User: The target is a winged helix-turn-helix domain-containing protein from Acinetobacter.

Target sequence: MSNLMNPAHIEIFKRFMAVIKAVNSLRVATRSEINKIALPNLSSRSAQRYLSELVDEGYLRYIGNPRSEYRYFITDKARELFQSLLKSGGNDA

Starting antibody Fv, numbered sequentially along each chain: VH: EVQLVESGGGLVQPGRSLRLSCTTSGFTFRKSTSSWFRQAPGKGLEWVGFIRDKTKNYTAEYAAFVKGRFTISRDDSRSIAYLQMTSLKPEDTAVYYCSRGSQVDLSAVYWGQGTLVTVSS VL: DILMTQTPLSLSVTPGQPASISCKSSQSLLRFNRYNPLYWYLQKPGQSPQLLIYEAEFRYSGVPERFSGSGSGTDFTLKIRRVEAEDVGVYYCMQALQPPYTFGQGTKVEIK

Predicted starting complex, target first:
């Protein structure tokens, strides 16, 4: 497909991995916690939109409602990807 | 505020059909899994089934005891979920609850107040 | 199907004393050596169920700190450090590992 790594694609991937790692580390994480740890350069609105996109793509799930802060979890899809990509550091229980 | 209100319950004869509605507000219904549970009088909770959102092609799953008699559907434009029950049996007598889960699983966080279905001859 | 077994089925507790409810699954609920999709609900008299604990151990928003969940795999416990009058009702565990999602039989908690 592409023969060259696009720097913007690398940064997008790093952002994704940072979010997945943060939620996995906390096991259950709020938007505020994820924002602070993995998305420090995003506004709260942008972070919420990004997390909503990860939910829509099946990488996160959540409990809560629009009137309270959501609590996010890793899905099977994200966990399988995380384990596959980060096998040396990804399998602690 | 999240609200789920079941309606359509009542007394019906065995073998007949009934449609329950779950009217929702206070959350983005079209992005949520919609679930149904029931509880026979004096008994415990049972999962009936769920229907996923559009991103999962509205797939639905059901408990074995419905055996093709119940169908879950949804109207995202009106934020209403439905439970269509056919070939009702006395053992289907229960309070039926609709519930909201997350987009990708069934952690039932909010429950309606329930609607009673009595199947009796 | 995953069978969920609760013990005891009934529990009478003096106000201010601890309570403990066991939930055992017929097969392990543990995923990726880290997560247990096990949920605890309370149904107070005349009310709909309300979520207390999700993923075996996390309190849902607004749930008092006297409630705690623990366990992994097949054995799970809900504890109430000091039972209050408002805690009466029937407690259910539920597994959400795979359909059909299943509940324990319920544990009725009463004040004595």
């Amino acid at each position: 497909m592409s023969n060259l790594m696009n720097p913007a694609h690398i940064e997008i991937f790093k952002r994704f991995m940072a979010v997945i790692k943060a939620v996995n580390s906390l096991r259950v994480a709020t938007r505020s916690e994820i924002n602070k740890i993995a998305l420090p350069n995003l506004s709260s609105r942008s972070a919420q939109r990004y997390l909503s996109e990860l939910v829509d793509e099946g990488y996160l799930r959540y409990i809560g409602n629009p009137r309270s802060e959501y609590r996010y979890f890793i899905t099977d899809k994200a966990r399988e990807l995380f384990q596959s990509l980060l096998k040396s550091g990804g399998n602690d229980a | 505020e999240v609200q789920l209100v079941e309606s359509g319950g009542g007394l019906v004869q065995p073998g007949r059909s009934l449609r329950l509605s779950c009217t929702t507000s206070g959350f983005t219904f079209r992005k949520s899994t919609s679930s149904w549970f029931r509880q026979a009088p004096g008994k415990g909770l049972e999962w009936v089934g769920f229907i996923r959102d559009k991103t999962k092609n509205y797939t639905a799953e059901y408990a074995a005891f419905v055996k093709g008699r119940f169908t879950i559907s949804r109207d995202d434009s009106r934020s209403i979920a439905y439970l269509q029950m056919t070939s009702l049996k006395p053992e289907d007598t229960a309070v039926y609850y609709c519930s909201r889960g997350s987009q990708v699983d069934l952690s039932a966080v909010y429950w309606g107040q329930g609607t009673l279905v009595t199947v009796s001859s | 199907d995953i069978l969920m077994t609760q013990t005891p089925l009934s529990l009478s507790v003096t106000p201010g004393q601890p309570a403990s409810i066991s939930c055992k699954s017929s097969q392990s609920l543990l995923r990726f050596n880290r997560y247990n999709p096990l949920y605890w609900y309370l149904q107070k008299p005349g009310q709909s169920p309300q979520l207390l604990i999700y993923e075996a151990e996390f309190r849902y928003s607004g749930v008092p700190e006297r409630f705690s969940g623990s366990g992994s795999g097949t054995d799970f416990t809900l504890k109430i450090r000091r039972v209050e009058a408002e805690d009466v009702g029937v407690y259910y565990c539920m597994q959400a590992l795979q359909p059909p999602y299943t509940f324990g039989q319920g544990t009725k908690v009463e004040i004595k």

All structures and binding effects here come from computation, not measurement.

What do heavy-chain D105W and light-chain Y54M do together?

Advisor: This design is predicted to bind worse than the starting antibody, which remains the reference. Asp105 in CDR-H3 forms a salt bridge with the target's Arg61, while framework Tyr54 rests against the target's Val28, Ile63 and Phe73. The substitutions remove a charge and an aromatic ring, and either loss could matter. The variant has no reliable pose from which to read new contacts.

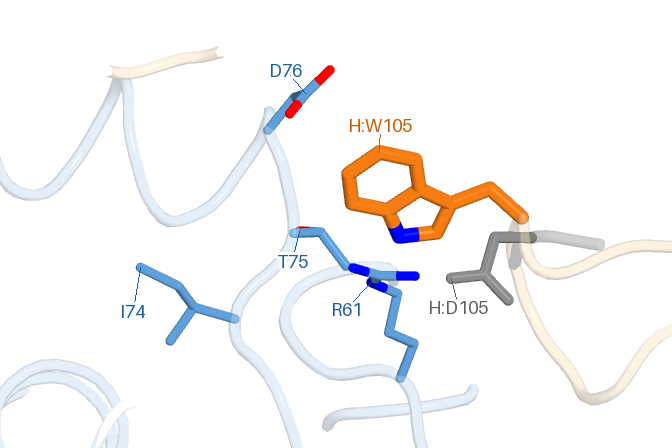
Heavy-chain D105W near target Arg61 and Asp76, with the old side chain gray, the new one orange and target residues blue. The close-ups each come from a single predicted structure, whose polar contacts are dashed; the text goes by what most predictions agree on, which may be fewer bonds.

User: What about light-chain N33S?

Advisor: It underperforms in silico and is dropped. Asn33, in CDR-L1, lies against the target's last residue, Ala93. Serine is shorter and may not reach it, but the variant's placement is too uncertain to tell.

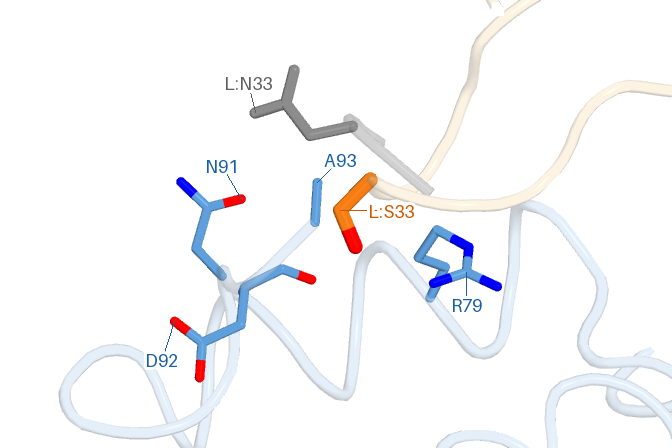
Light-chain N33S overlaid on the reference pose, near target Arg79 and Ala93.

User: And heavy-chain S107K with light-chain F32L?

Advisor: The pair is predicted to bind worse, so the reference stands. Ser107 in CDR-H3 only grazes the target's Ile63, while Phe32 in CDR-L1 leans on its Asp76 and Arg79. Lysine brings charge near a hydrophobic residue and leucine changes the packing shape, but no dependable pose shows which matters.

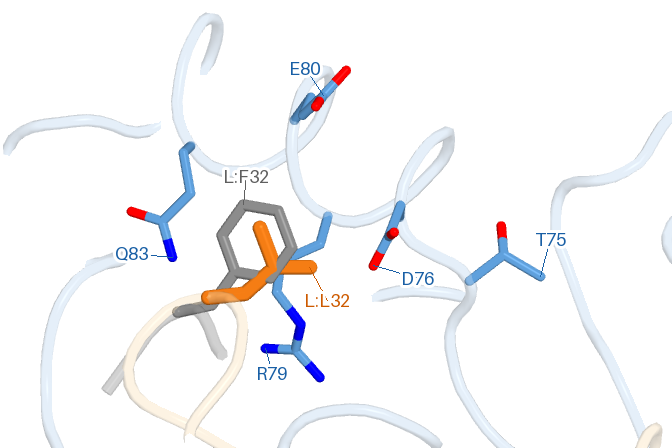
Light-chain F32L overlaid on the reference pose, near target Asp76 and Arg79.

User: How does light-chain R34G fare?

Advisor: It outperforms in silico and becomes the reference. Arg34 in CDR-L1 lies against the target's Arg27 and hydrogen-bonds to its Asn24 backbone, but also puts positive charge near its Arg79. Glycine keeps only the backbone hydrogen bond to Arg27. Light-chain Asn33 gains contacts with target Ile74, Thr75 and Asp76, although light-chain Tyr35 and Tyr54 lose packing on Arg79 and Phe73, respectively. Relief of charge repulsion probably lets the loop settle differently.

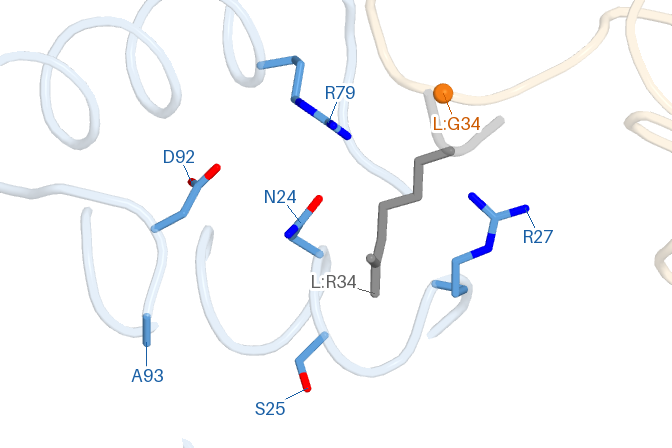
Light-chain R34G near target Asn24, Arg27 and Arg79.

User: What happens with heavy-chain V104K and D105R plus light-chain F32Y?

Advisor: Predicted binding is far worse, with no trustworthy pose, and the design is set aside. Val104 and Asp105 both sit by the target's Arg61, which may repel two new positive charges. Tyrosine also adds a hydroxyl where Phe32 meets target Asp76, Arg79 and Glu80, so the cause is not isolated.

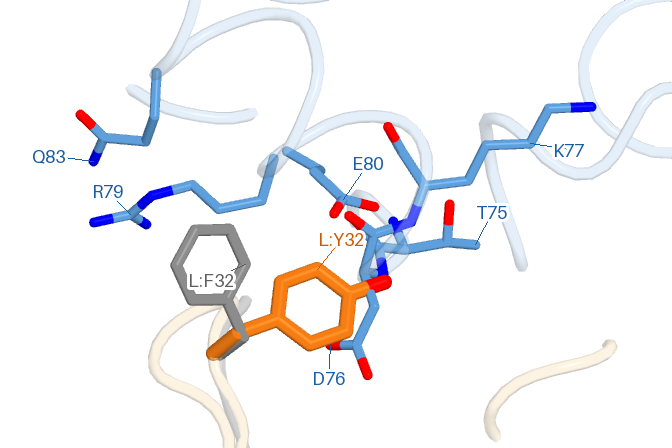
Light-chain F32Y overlaid on the reference pose, near target Asp76, Arg79 and Glu80.

User: What does light-chain E55L do?

Advisor: It underperforms in silico by a wide margin and is discarded. Glu55 in CDR-L2 forms a salt bridge with the target's Arg61 and touches its Phe73. The new pose is unresolved, but leucine cannot pair with arginine, which suggests the charge is important.

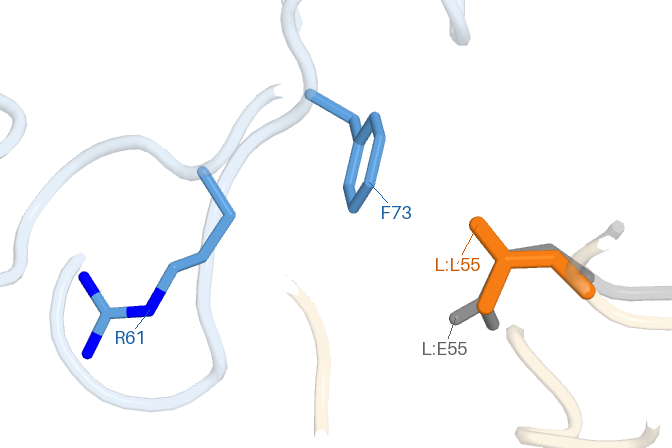
Light-chain E55L near target Arg61 and Phe73.

User: And light-chain N33Q together with Y35W?

Advisor: This design is predicted to bind far worse and is not kept. Asn33 hydrogen-bonds to the target's Ile74 backbone and nestles against Thr75 and Asp76. Tyr35, also in CDR-L1, bonds to the target's Arg27 backbone and contacts Phe73. Larger side chains might crowd both sites, though the complex cannot be modelled with confidence.

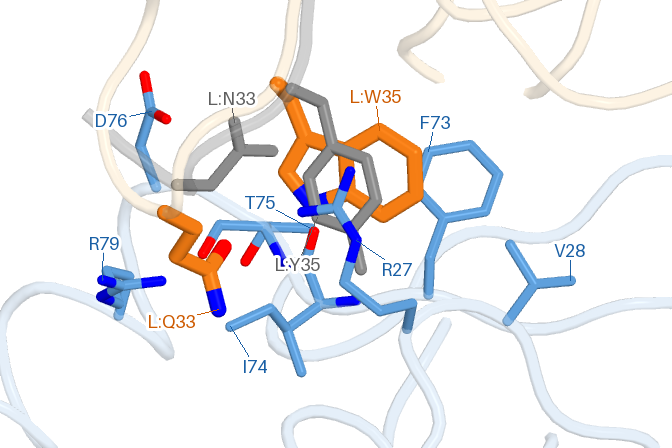
Light-chain N33Q and Y35W overlaid on the reference pose, near target Arg27, Phe73 and Asp76.

User: What about heavy-chain Y110E with light-chain Y35G?

Advisor: The reference stays, as the pair underperforms heavily in silico. Tyr110 in CDR-H3 rests on the target's Asn65, and Tyr35 covers its Arg27 and Phe73. Losing both rings plausibly strips away packing surface, but no clear pose emerges and their effects cannot be separated.

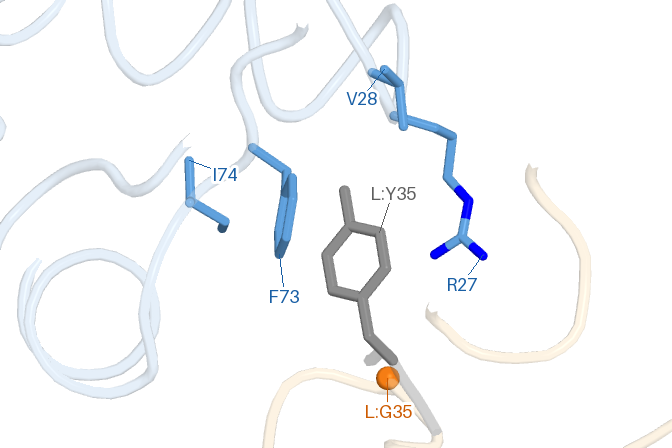
Light-chain Y35G overlaid on the reference pose, near target Arg27 and Phe73.

User: How does heavy-chain D105K do?

Advisor: It is predicted to bind far worse and is dropped. In this reference Asp105 only brushes the target's Arg61 and Phe73, so lost contact explains little. The new pose is uncertain, but a likely reason is that lysine replaces a complementary charge near Arg61 with a repelling one.

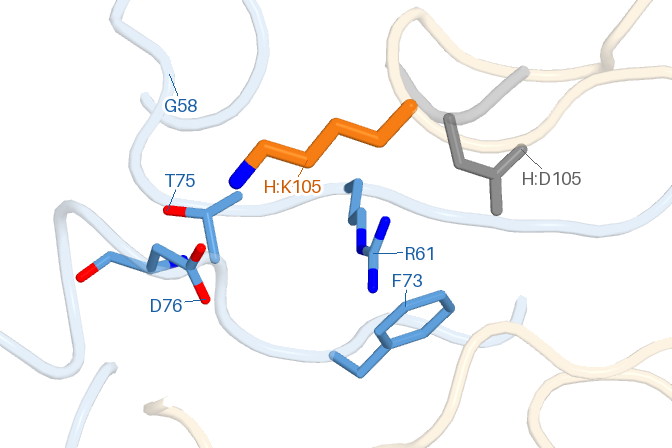
Heavy-chain D105K overlaid on the reference pose, near target Arg61 and Phe73.

User: And light-chain N33Q by itself?

Advisor: It also underperforms severely in silico, without a credible pose, so the reference holds. Asn33 fits against the target's Ile74 to Asp76, and its backbone hydrogen-bonds to Asp76 and Arg79. Glutamine keeps the amide but is a carbon longer, which suggests there is little spare room.

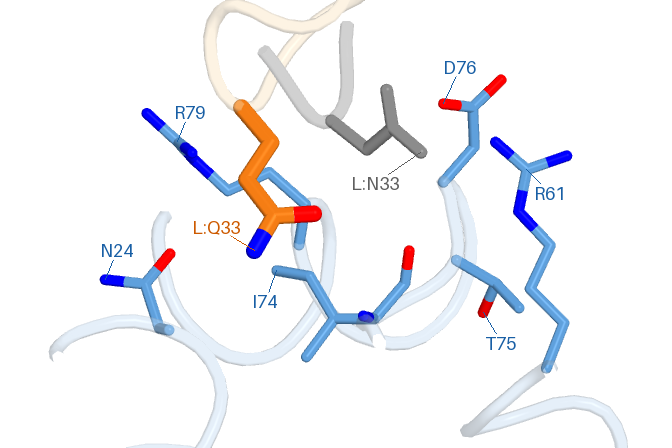
Light-chain N33Q overlaid on the reference pose, near target Ile74, Thr75 and Asp76.

User: What comes of light-chain F58L?

Advisor: Binding is predicted to be far worse, and the substitution is left behind. Phe58 in CDR-L2 lies across the target's Arg27 and Val28. Leucine is hydrophobic too, so the broad, flat ring may be what this loop needs, though the variant cannot be placed reliably.

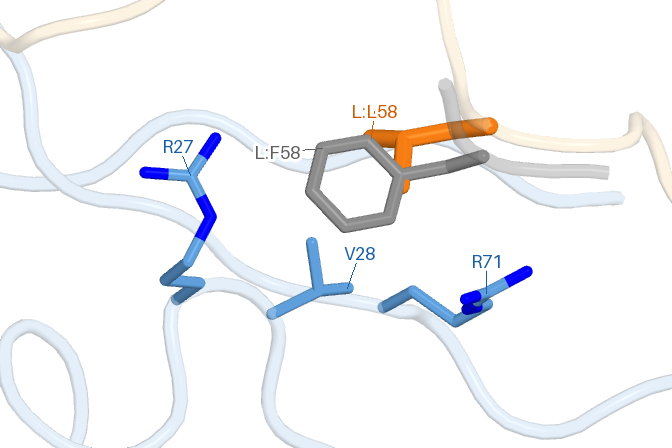
Light-chain F58L near target Arg27 and Val28.

User: What about light-chain F32V with N33S?

Advisor: The pair is predicted to bind far better and becomes the reference. Val32 keeps phenylalanine's contacts with the target's Asp76, Arg79 and Glu80 and adds a backbone hydrogen bond to Asp76. Ser33 gives up asparagine's bonds to Ile74 and Arg79, but now bonds to Asp76 through its hydroxyl as well as its backbone. Light-chain Tyr35 gains contact with target Ile74, while heavy-chain Ser102 leaves Ile63.

Smaller side chains may seat the loop more closely. Yet N33S alone underperforms in silico in the starting antibody, so it may depend on Val32, Gly34 or both.

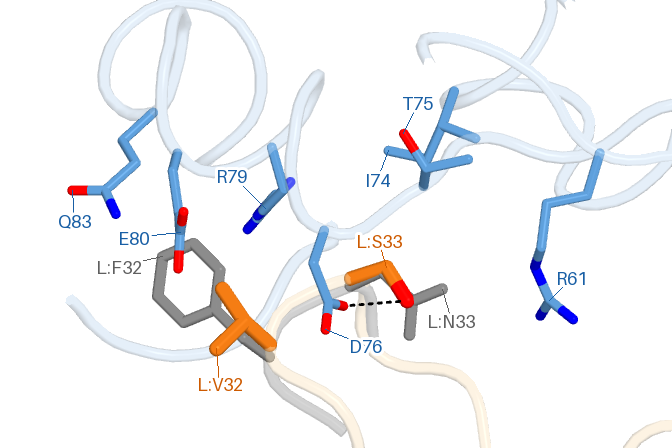
Light-chain F32V and N33S near target Asp76, Arg79 and Glu80.

User: How does heavy-chain Q103Y compare?

Advisor: It is predicted to bind about the same, so it is not adopted. Gln103 in CDR-H3 skims the target's Val55, Asp56 and Tyr62. Tyrosine packs more fully against Val55 and Tyr62, but the added contact brings no evident advantage.

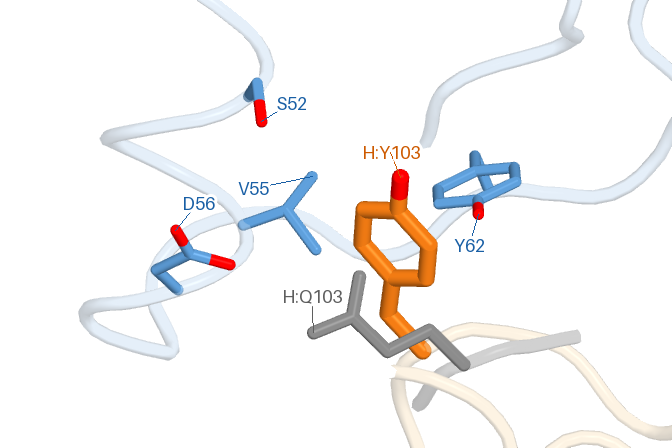
Heavy-chain Q103Y near target Val55, Asp56 and Tyr62.

User: And heavy-chain S34M, V104N and L106P together?

Advisor: This design outperforms in silico and is the new reference. Positions 34 in CDR-H1 and 106 in CDR-H3 make no consistent target contact before or after, and Asn104 trades valine's packing on target Arg61 for a light touch on Val55. The gains appear nearby: heavy-chain Lys31 hydrogen-bonds to target Ser52, and heavy-chain Gln103 meets Val55 and bonds through its backbone to Tyr62. Proline might stiffen the loop, but no substitution can be credited individually.

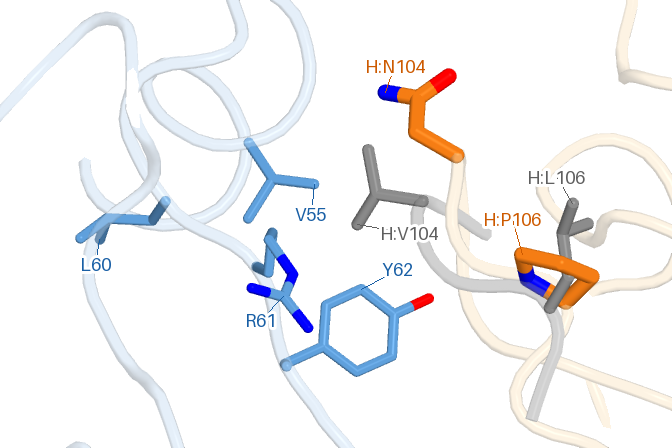
Heavy-chain V104N and L106P near target Val55, Arg61 and Tyr62.

User: What do heavy-chain Y110L and light-chain Y39E and Y54P do?

Advisor: They underperform in silico and are not carried forward. Leu110 still touches the target's Asn65 but loses tyrosine's hydrogen bond. Glu39 in CDR-L1 loses a faint contact with target Arg61, and Pro54 keeps Ile63 but not Phe73. Heavy-chain Asn104 gains bonds to the target backbone, apparently too little to offset these losses and heavy-chain Gln103 and Val109 leaving target Tyr62 and Ile63.

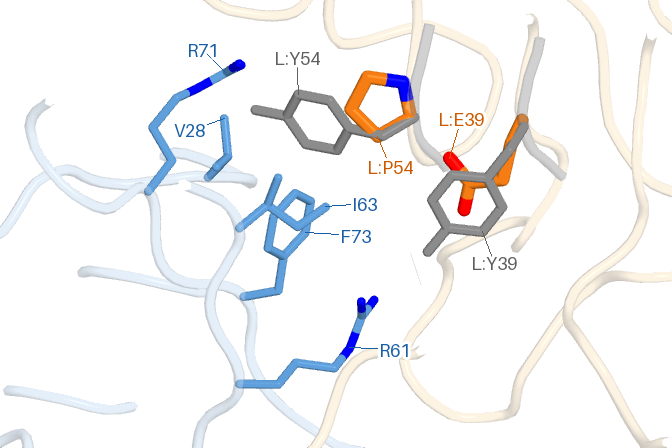
Light-chain Y54P and Y39E near target Arg61, Ile63 and Phe73.

User: What about light-chain P37G with E57S?

Advisor: The design performs about equally in silico, leaving the reference in place. Position 37 in CDR-L1 has no lasting target contact either way. Ser57 in CDR-L2 loses glutamate's salt bridge to the target's Arg27, so that bridge seems dispensable, unless Gly37 compensates.

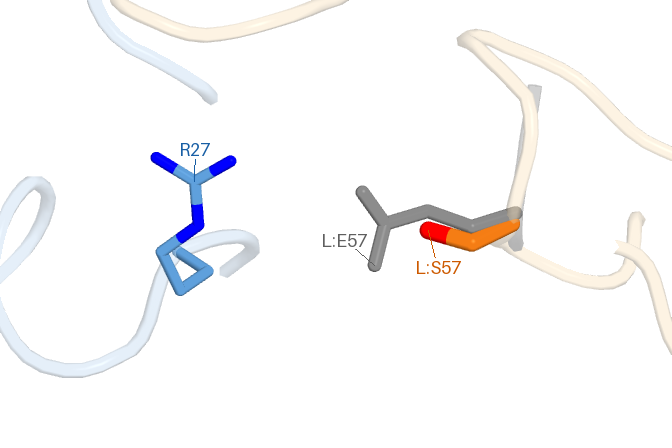
Light-chain E57S near target Arg27.

User: And heavy-chain R100K?

Advisor: Predicted binding is essentially unchanged, and arginine stays. Arg100 in CDR-H3 hydrogen-bonds to the target's Gly64 backbone, whereas lysine keeps the charge and makes only glancing contact. That bond appears to contribute little.

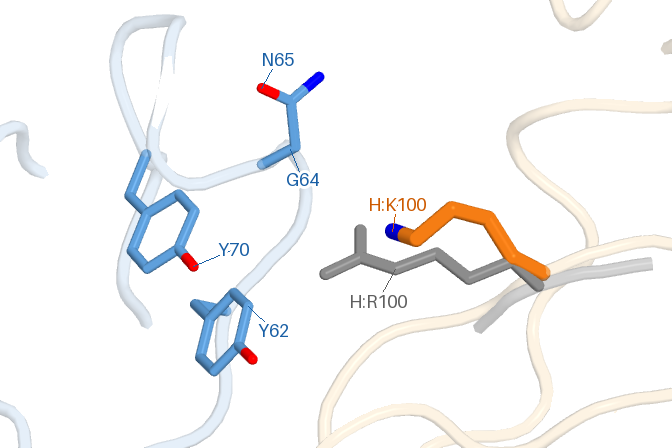
Heavy-chain R100K near target Gly64 and Asn65.

User: How about heavy-chain S102D with light-chain E55Q and Y60F?

Advisor: The combination is predicted to bind worse and is not kept. Asp102 in CDR-H3 loses serine's hydrogen bond to the target's Tyr62 backbone. Gln55 still touches target Phe73 but loses the Arg61 salt bridge, and Phe60 in CDR-L2 shifts from target Gly64 to Ile63. Heavy-chain Arg100 and Gln103 lose hydrogen bonds too. The result fits a need for Glu55's charge without isolating it.

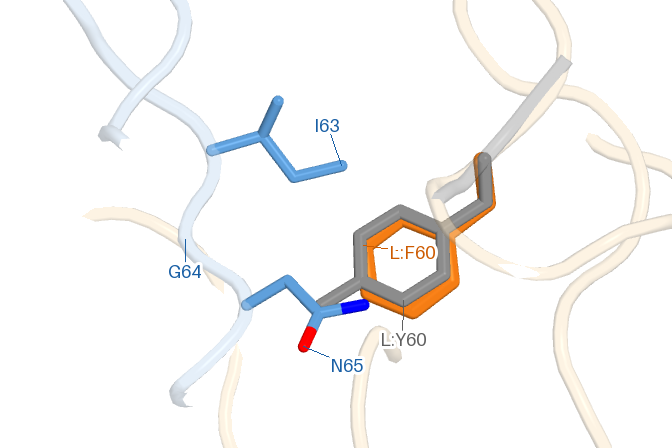
Light-chain Y60F near target Ile63 and Gly64.

User: Which design is best overall?

Advisor: The one carrying light-chain F32V, N33S and R34G with heavy-chain S34M, V104N and L106P. It has a confidently modelled interface and is predicted to bind far better than the starting antibody.

Final sequence: VH: EVQLVESGGGLVQPGRSLRLSCTTSGFTFRKSTMSWFRQAPGKGLEWVGFIRDKTKNYTAEYAAFVKGRFTISRDDSRSIAYLQMTSLKPEDTAVYYCSRGSQNDPSAVYWGQGTLVTVSS VL: DILMTQTPLSLSVTPGQPASISCKSSQSLLRVSGYNPLYWYLQKPGQSPQLLIYEAEFRYSGVPERFSGSGSGTDFTLKIRRVEAEDVGVYYCMQALQPPYTFGQGTKVEIK

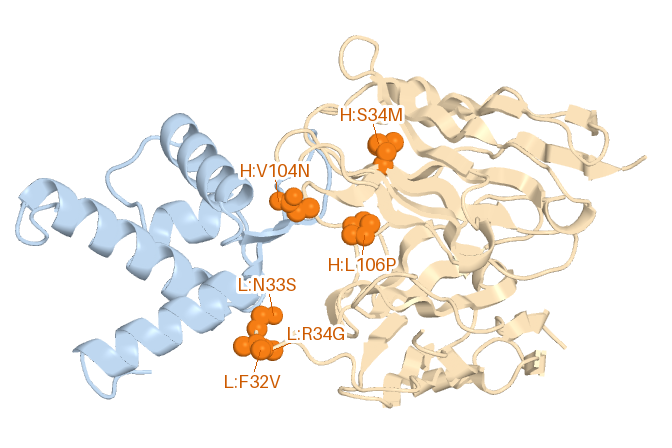
The final complex, with the target pale blue, the binder pale orange and side chains that differ from the start as orange spheres.

User: What does this target want from a binder?

Advisor: The predictions favor a compact CDR-L1 against the target's Asp76 and Arg79, with light-chain Val32, Ser33 and Gly34 as a set. They favor acidic partners for target Arg61, at light-chain 55 and heavy-chain 105, and an aromatic ring at light-chain 58 over target Arg27 and Val28.

Light-chain Tyr35 and Tyr54 cover target Phe73, and heavy-chain Ser102 and Tyr110 hydrogen-bond to target Tyr62 and Asn65. These look worth keeping, though they change only alongside other substitutions. Heavy-chain 100 and 103, and probably light-chain 57, are more tolerant.

The predictions argue against adding positive charge near target Arg61 or Arg79, lengthening light-chain 33, or replacing light-chain Glu55 or Phe58 with leucine.